# A nanobody against a PIN-family toxin component

The target is a putative toxin-antitoxin system toxin component, PIN family, from unclassified Armatimonadota.

Target sequence: MNVVLDTNTIVSAIGWDGPPRRVLLALRVGRHALITSPDLLGELTAVLRYPRLHPIAGHPLLAEVLAWIHRPEHLVYPLEHVDVIRADPADNMVLEAAIAGKADAIVSGDQHLLALKQFRGIPVMAAAAFASAHL

Starting nanobody, numbered sequentially along the chain: QVQLQESGGGLVQAGGSLRLSCAASGSLLEFISVGWYRQAPGKQRELVAHSVMTVGTDYADSVKGRFTISRDNAKNTVYLQMNSLKPEDTAVYYCNAFELRSASSPIDYWGQGTQVTVSS

All the structures and effects described here come from computer predictions of the interface, not from measurements.

## CDR2 and CDR3

What happens when the neighbouring CDR2 mutations M53I and T54R are made together? Predicted binding is far weaker. In the starting design, Met53 rests against the target's Val11, Gly15 and Trp16, while Thr54 hydrogen-bonds to the Gly15 backbone and touches Trp16. The mutant cannot be placed reliably. Either branched isoleucine or long, charged arginine may fit poorly here, and the starting design remains the baseline.

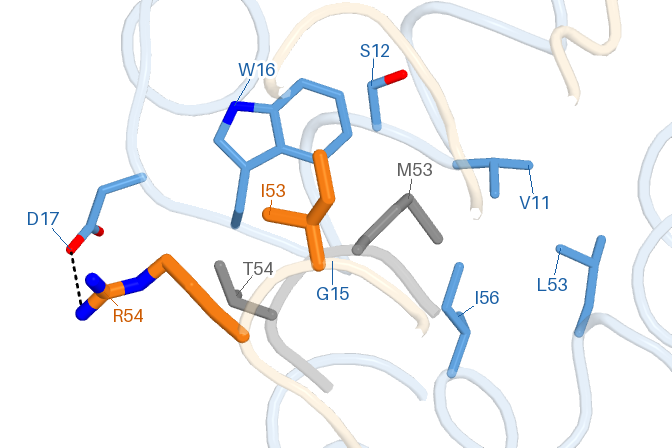
M53I and T54R near the target's Val11, Gly15 and Trp16, with old side chains gray, new ones orange and target residues blue. Only one of the repeated predictions is pictured each time, with dashes for its possible hydrogen bonds; only those that persist from model to model count as bonds in the text.

Does R101H, in CDR3, make a difference? Predicted affinity is essentially unchanged. Arg101 only grazes the target's Asn8, Asp88, Asp110 and Gln111, and histidine grazes the first three. Despite the nearby acids, arginine's charge seems to contribute little. The baseline keeps Arg101.

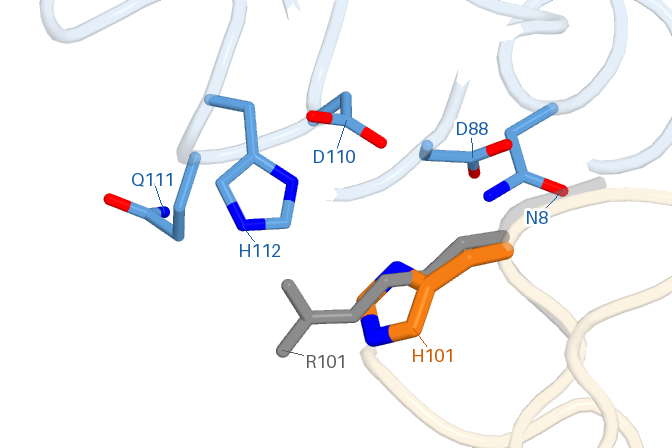
R101H beside the target's Asn8, Asp88, Asp110, Gln111 and His112.

How does T54H in CDR2 fare alongside L100I in CDR3? Computed binding goes up, and this design becomes the baseline. His54 keeps the main-chain hydrogen bond to the target's Gly15 and the contact with Trp16, though threonine's additional bond to Gly15 disappears. Like leucine, Ile100 lies against the target's Val47 and Tyr50, and its backbone now bonds to Asn8. The binder's Phe98, meanwhile, loses contact with Tyr50. The new bond may help, but neither mutation can be credited alone.

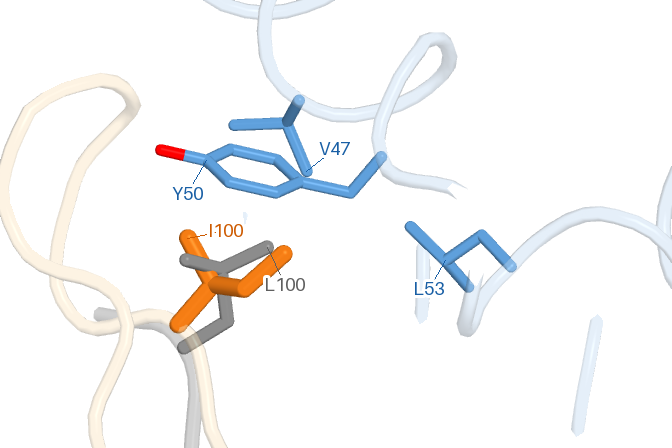
L100I among the target's Val47, Tyr50 and Leu53.

## CDR1 and its neighbouring loops

What do two conservative mutations, I32L in CDR1 and F98Y in CDR3, do? By the model, the nanobody is much less likely to bind. In the baseline, Ile32 meets the target's Leu53 and Phe98 lies against the target's Arg52. After the change, no dependable binding arrangement emerges. A shifted methyl group or an added hydroxyl may be enough to upset a close fit.

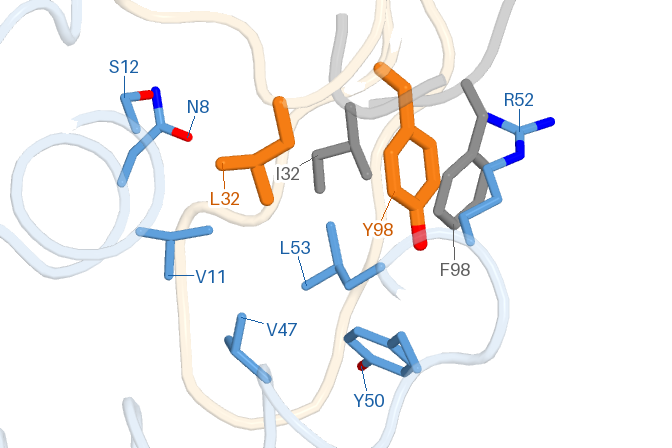
I32L and F98Y with target residues including Tyr50, Arg52 and Leu53.

What about S102R and A103V, side by side in CDR3? They are predicted to destabilize the complex greatly. Ser102 makes only glancing contacts, whereas Arg102 forms salt bridges with the target's Glu43 and Asp91 and presses against Asp88 and Ala90. Ala103 touches the target's Ala46 and bonds through its backbone to Glu43 and Tyr50. Valine adds packing against Glu43 and Val47 but keeps only the Tyr50 bond. That lost bond, or crowding, may outweigh the salt bridges, so a richer set of contacts is no guarantee.

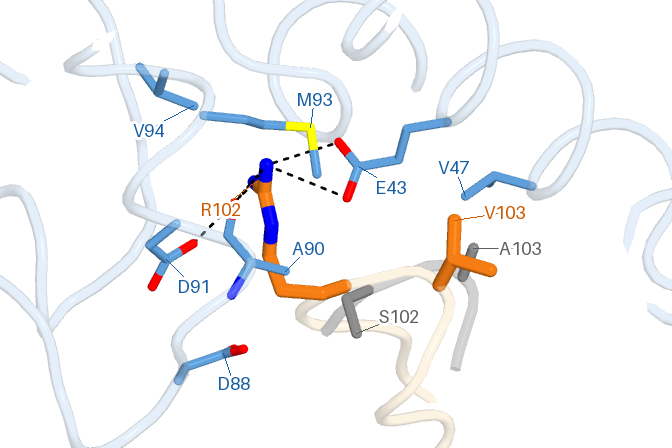
S102R and A103V near the target's Glu43, Val47, Asp88 and Asp91.

How does the CDR1 mutation L29T perform by itself? Predicted affinity decreases sharply. Leu29 both packs against the target's Trp16 and hydrogen-bonds to it through the backbone; with threonine, the model finds no convincing complex. Leucine is a natural partner for an indole ring. Threonine is more polar and branches next to the backbone, which may also disturb the loop's shape.

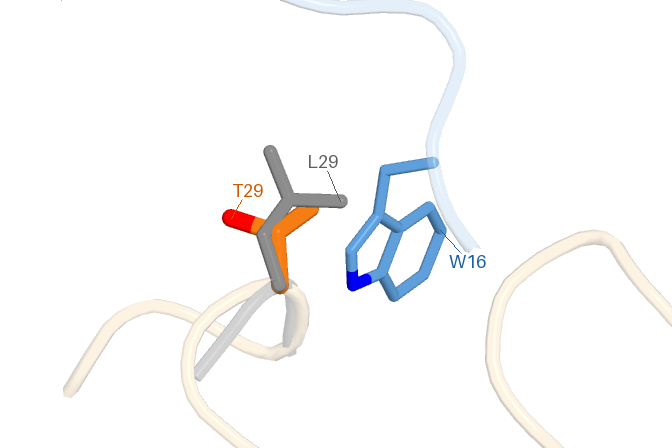
L29T next to the target's Trp16.

What follows from L28Y in CDR1 combined with S102L in CDR3? Computed binding goes down steeply. Leu28 just brushes the target's Trp16, and Ser102 sits loosely near a patch that includes the target's Glu43 and Asp88. The mutant's placement is uncertain. The light original contacts explain little, although a hydrophobic leucine could be unwelcome among acidic groups.

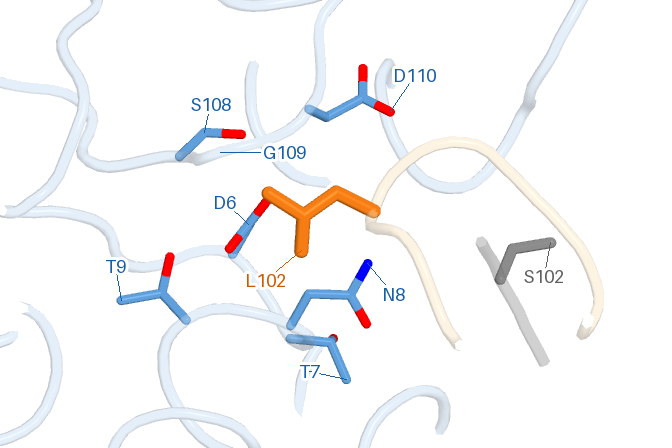
S102L near the target's Asp6, Asn8 and Asp110, with the variant laid onto the earlier design's pose.

And if I32L is paired with M53R in CDR2? The model makes binding far less likely. Ile32's contact with the target's Leu53 and Met53's with Val11, Gly15 and Trp16 give way to an unreliable pose. Arginine would bring charge onto a largely nonpolar patch. However, both trials containing I32L fare badly, so the blame cannot be pinned on arginine.

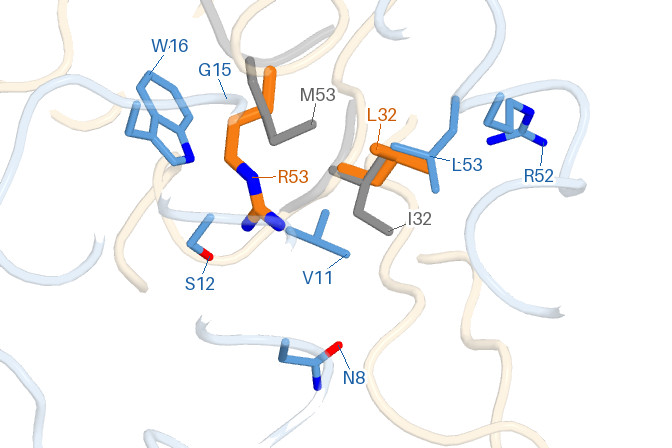
M53R and I32L near the target's Val11, Trp16 and Leu53, with the variant laid onto the earlier design's pose.

What does I32T do with no accompanying mutation? Predicted binding is much weaker. Threonine still touches the target's Leu53, as isoleucine does. Elsewhere, the binder's Ile100 gains contact with Leu53 but loses its backbone bond to Asn8, and Ser102 bonds to the target's Asp88. A polar hydroxyl probably suits leucine less well, and CDR3 appears to shift, though these modest changes do not fully explain so large a drop.

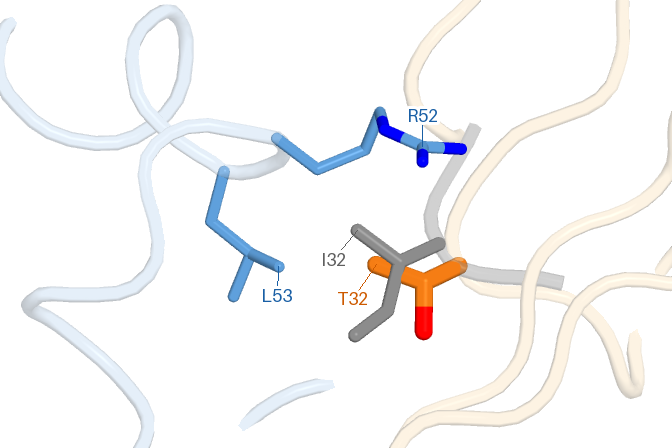
I32T beside the target's Arg52 and Leu53.

Where do two amides, from L29Q in CDR1 and V55N in CDR2, leave the design? Predicted affinity decreases. Gln29 still lies on the target's Trp16 but lacks leucine's backbone bond to it. Val55 nestles among the target's Gly15, Pro55, Ile56 and His59, whereas asparagine holds no lasting contact. This mostly nonpolar site plausibly prefers valine, but either loss could matter.

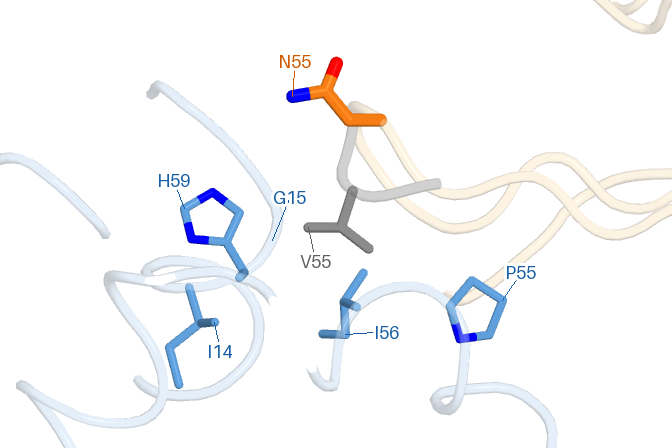
V55N near the target's Gly15, Pro55, Ile56 and His59.

## CDR3 and CDR2 around the target's Tyr50 to Pro55

What is the effect of F98S together with S104L, both in CDR3? The pair is predicted to destabilize the complex severely. Phe98 rests on the target's Arg52, and Ser104 scarcely reaches the target's Tyr50. The mutant has no trustworthy pose. Serine cannot offer arginine the broad surface of a ring, though extra bulk at binder position 104 could also be responsible.

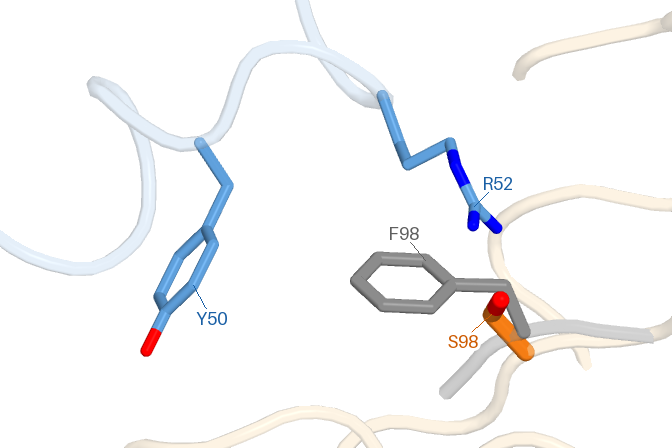
F98S by the target's Tyr50 and Arg52, with the variant laid onto the earlier design's pose.

Does one extra methylene, from D58E in CDR2, matter? Predicted binding is stronger, and Glu58 joins the baseline. Aspartate hardly reaches the target's Pro55, while glutamate packs against it. Since the charge is the same, the likely benefit is reach: the longer side chain can lie against the proline ring.

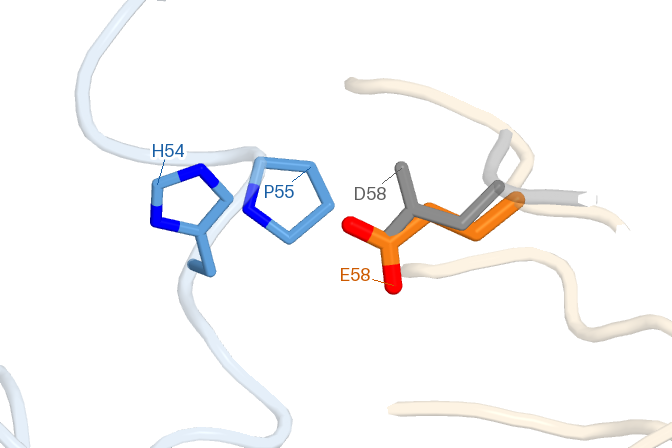
D58E beside the target's His54 and Pro55.

## Contacts with the target's Trp16, Arg52 and Leu53

What comes of H54D, in CDR2? Predicted affinity increases, so Asp54 is carried into the baseline. Like histidine, aspartate bonds backbone to backbone with the target's Gly15 and touches Trp16. The only difference in contacts is that the binder's Ser33 leaves the target's Arg52, which does not explain the gain. A main-chain bond needs no particular side chain, which may be why threonine, histidine and aspartate all support it.

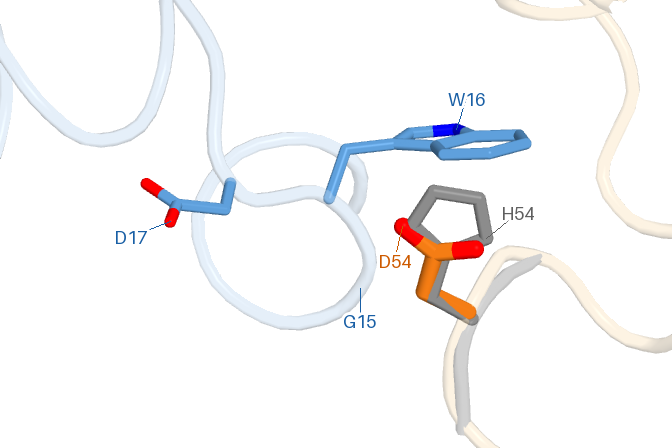
H54D with the target's Gly15, Trp16 and Asp17.

How does this baseline respond to I32S in CDR1? Computed binding goes down. Serine only skims the target's Leu53, where isoleucine sits firmly. The binder's Phe98 regains the target's Tyr50 and Ser105 bonds to Asp88, but Ile100 again loses its bond to Asn8. Both polar replacements at binder position 32 cost that bond, suggesting that Ile32 also helps position CDR3.

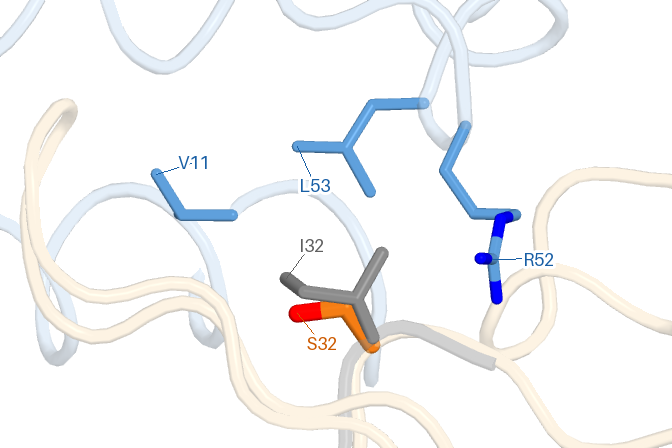
I32S near the target's Val11, Arg52 and Leu53.

What results from L29G in CDR1 with F98L in CDR3? By the model, this design is less likely to bind. Gly29 preserves the backbone bond to the target's Trp16 but gives up leucine's packing. Leu98 still touches the target's Arg52, now without an aromatic ring. Either loss of surface could account for the decline. Glycine's milder outcome, although on a later baseline, suggests that threonine's trouble at position 29 goes beyond smaller size.

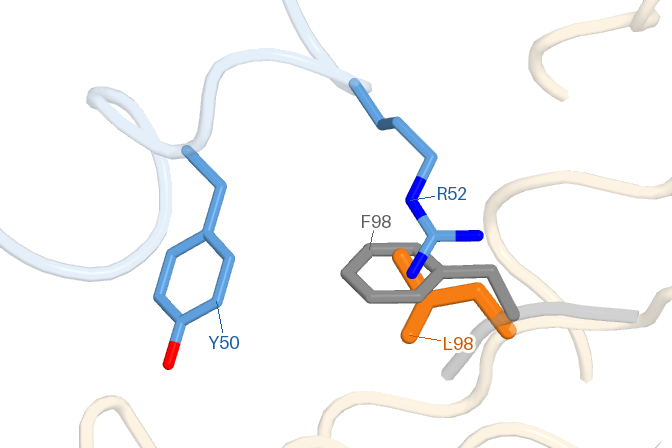
F98L beside the target's Tyr50 and Arg52.

## The whole interface

The best design is the baseline reached with H54D. It differs from the start by T54D, D58E and L100I, and its predicted binding is far stronger, with a confidently modelled interface.

Final sequence: QVQLQESGGGLVQAGGSLRLSCAASGSLLEFISVGWYRQAPGKQRELVAHSVMDVGTEYADSVKGRFTISRDNAKNTVYLQMNSLKPEDTAVYYCNAFEIRSASSPIDYWGQGTQVTVSS

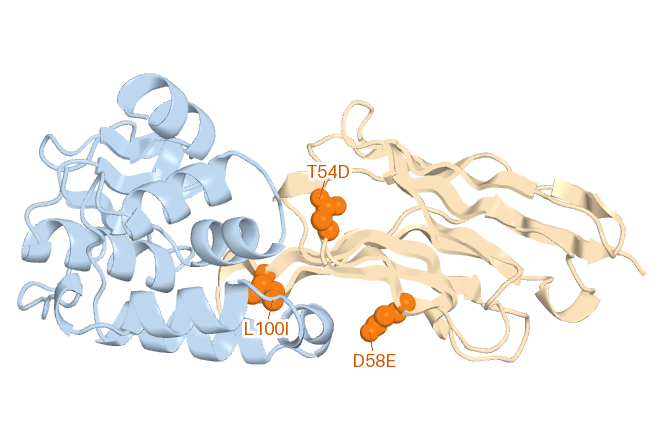
The final complex, with the target pale blue, the binder pale orange and side chains that differ from the start as orange spheres.

What, then, does this target want? Around its Val11, Gly15 and Trp16, the predictions favor the binder's hydrophobic Leu29 and Met53, with Asp54 bonding through its backbone. The framework's Arg71 also touches Trp16. Along the target's Leu53, Pro55 and Ile56, they favor nonpolar Ile32, Val52 and Val55, plus the reach of Glu58.

In the favored CDR3, Asn96, Phe98 and Asp108 surround the target's Arg52 with a hydrogen bond, a ring and a salt bridge. Ile100 and Pro106 lie against the target's Tyr50, while the backbones of Ile100 and small Ala103 bond to the target's Asn8, Glu43 and Tyr50. Arg101 bonds to the target's His112, although histidine served about equally well on the starting design.

The predictions argue against threonine at binder position 29 and small polar residues at 32. Less certainly, because the mutations come in pairs, they discourage replacing Met53, Val55 or Phe98, or enlarging positions 102 to 104. Overall, they favor preserving the nonpolar contacts and backbone bonds while making small adjustments in shape and reach.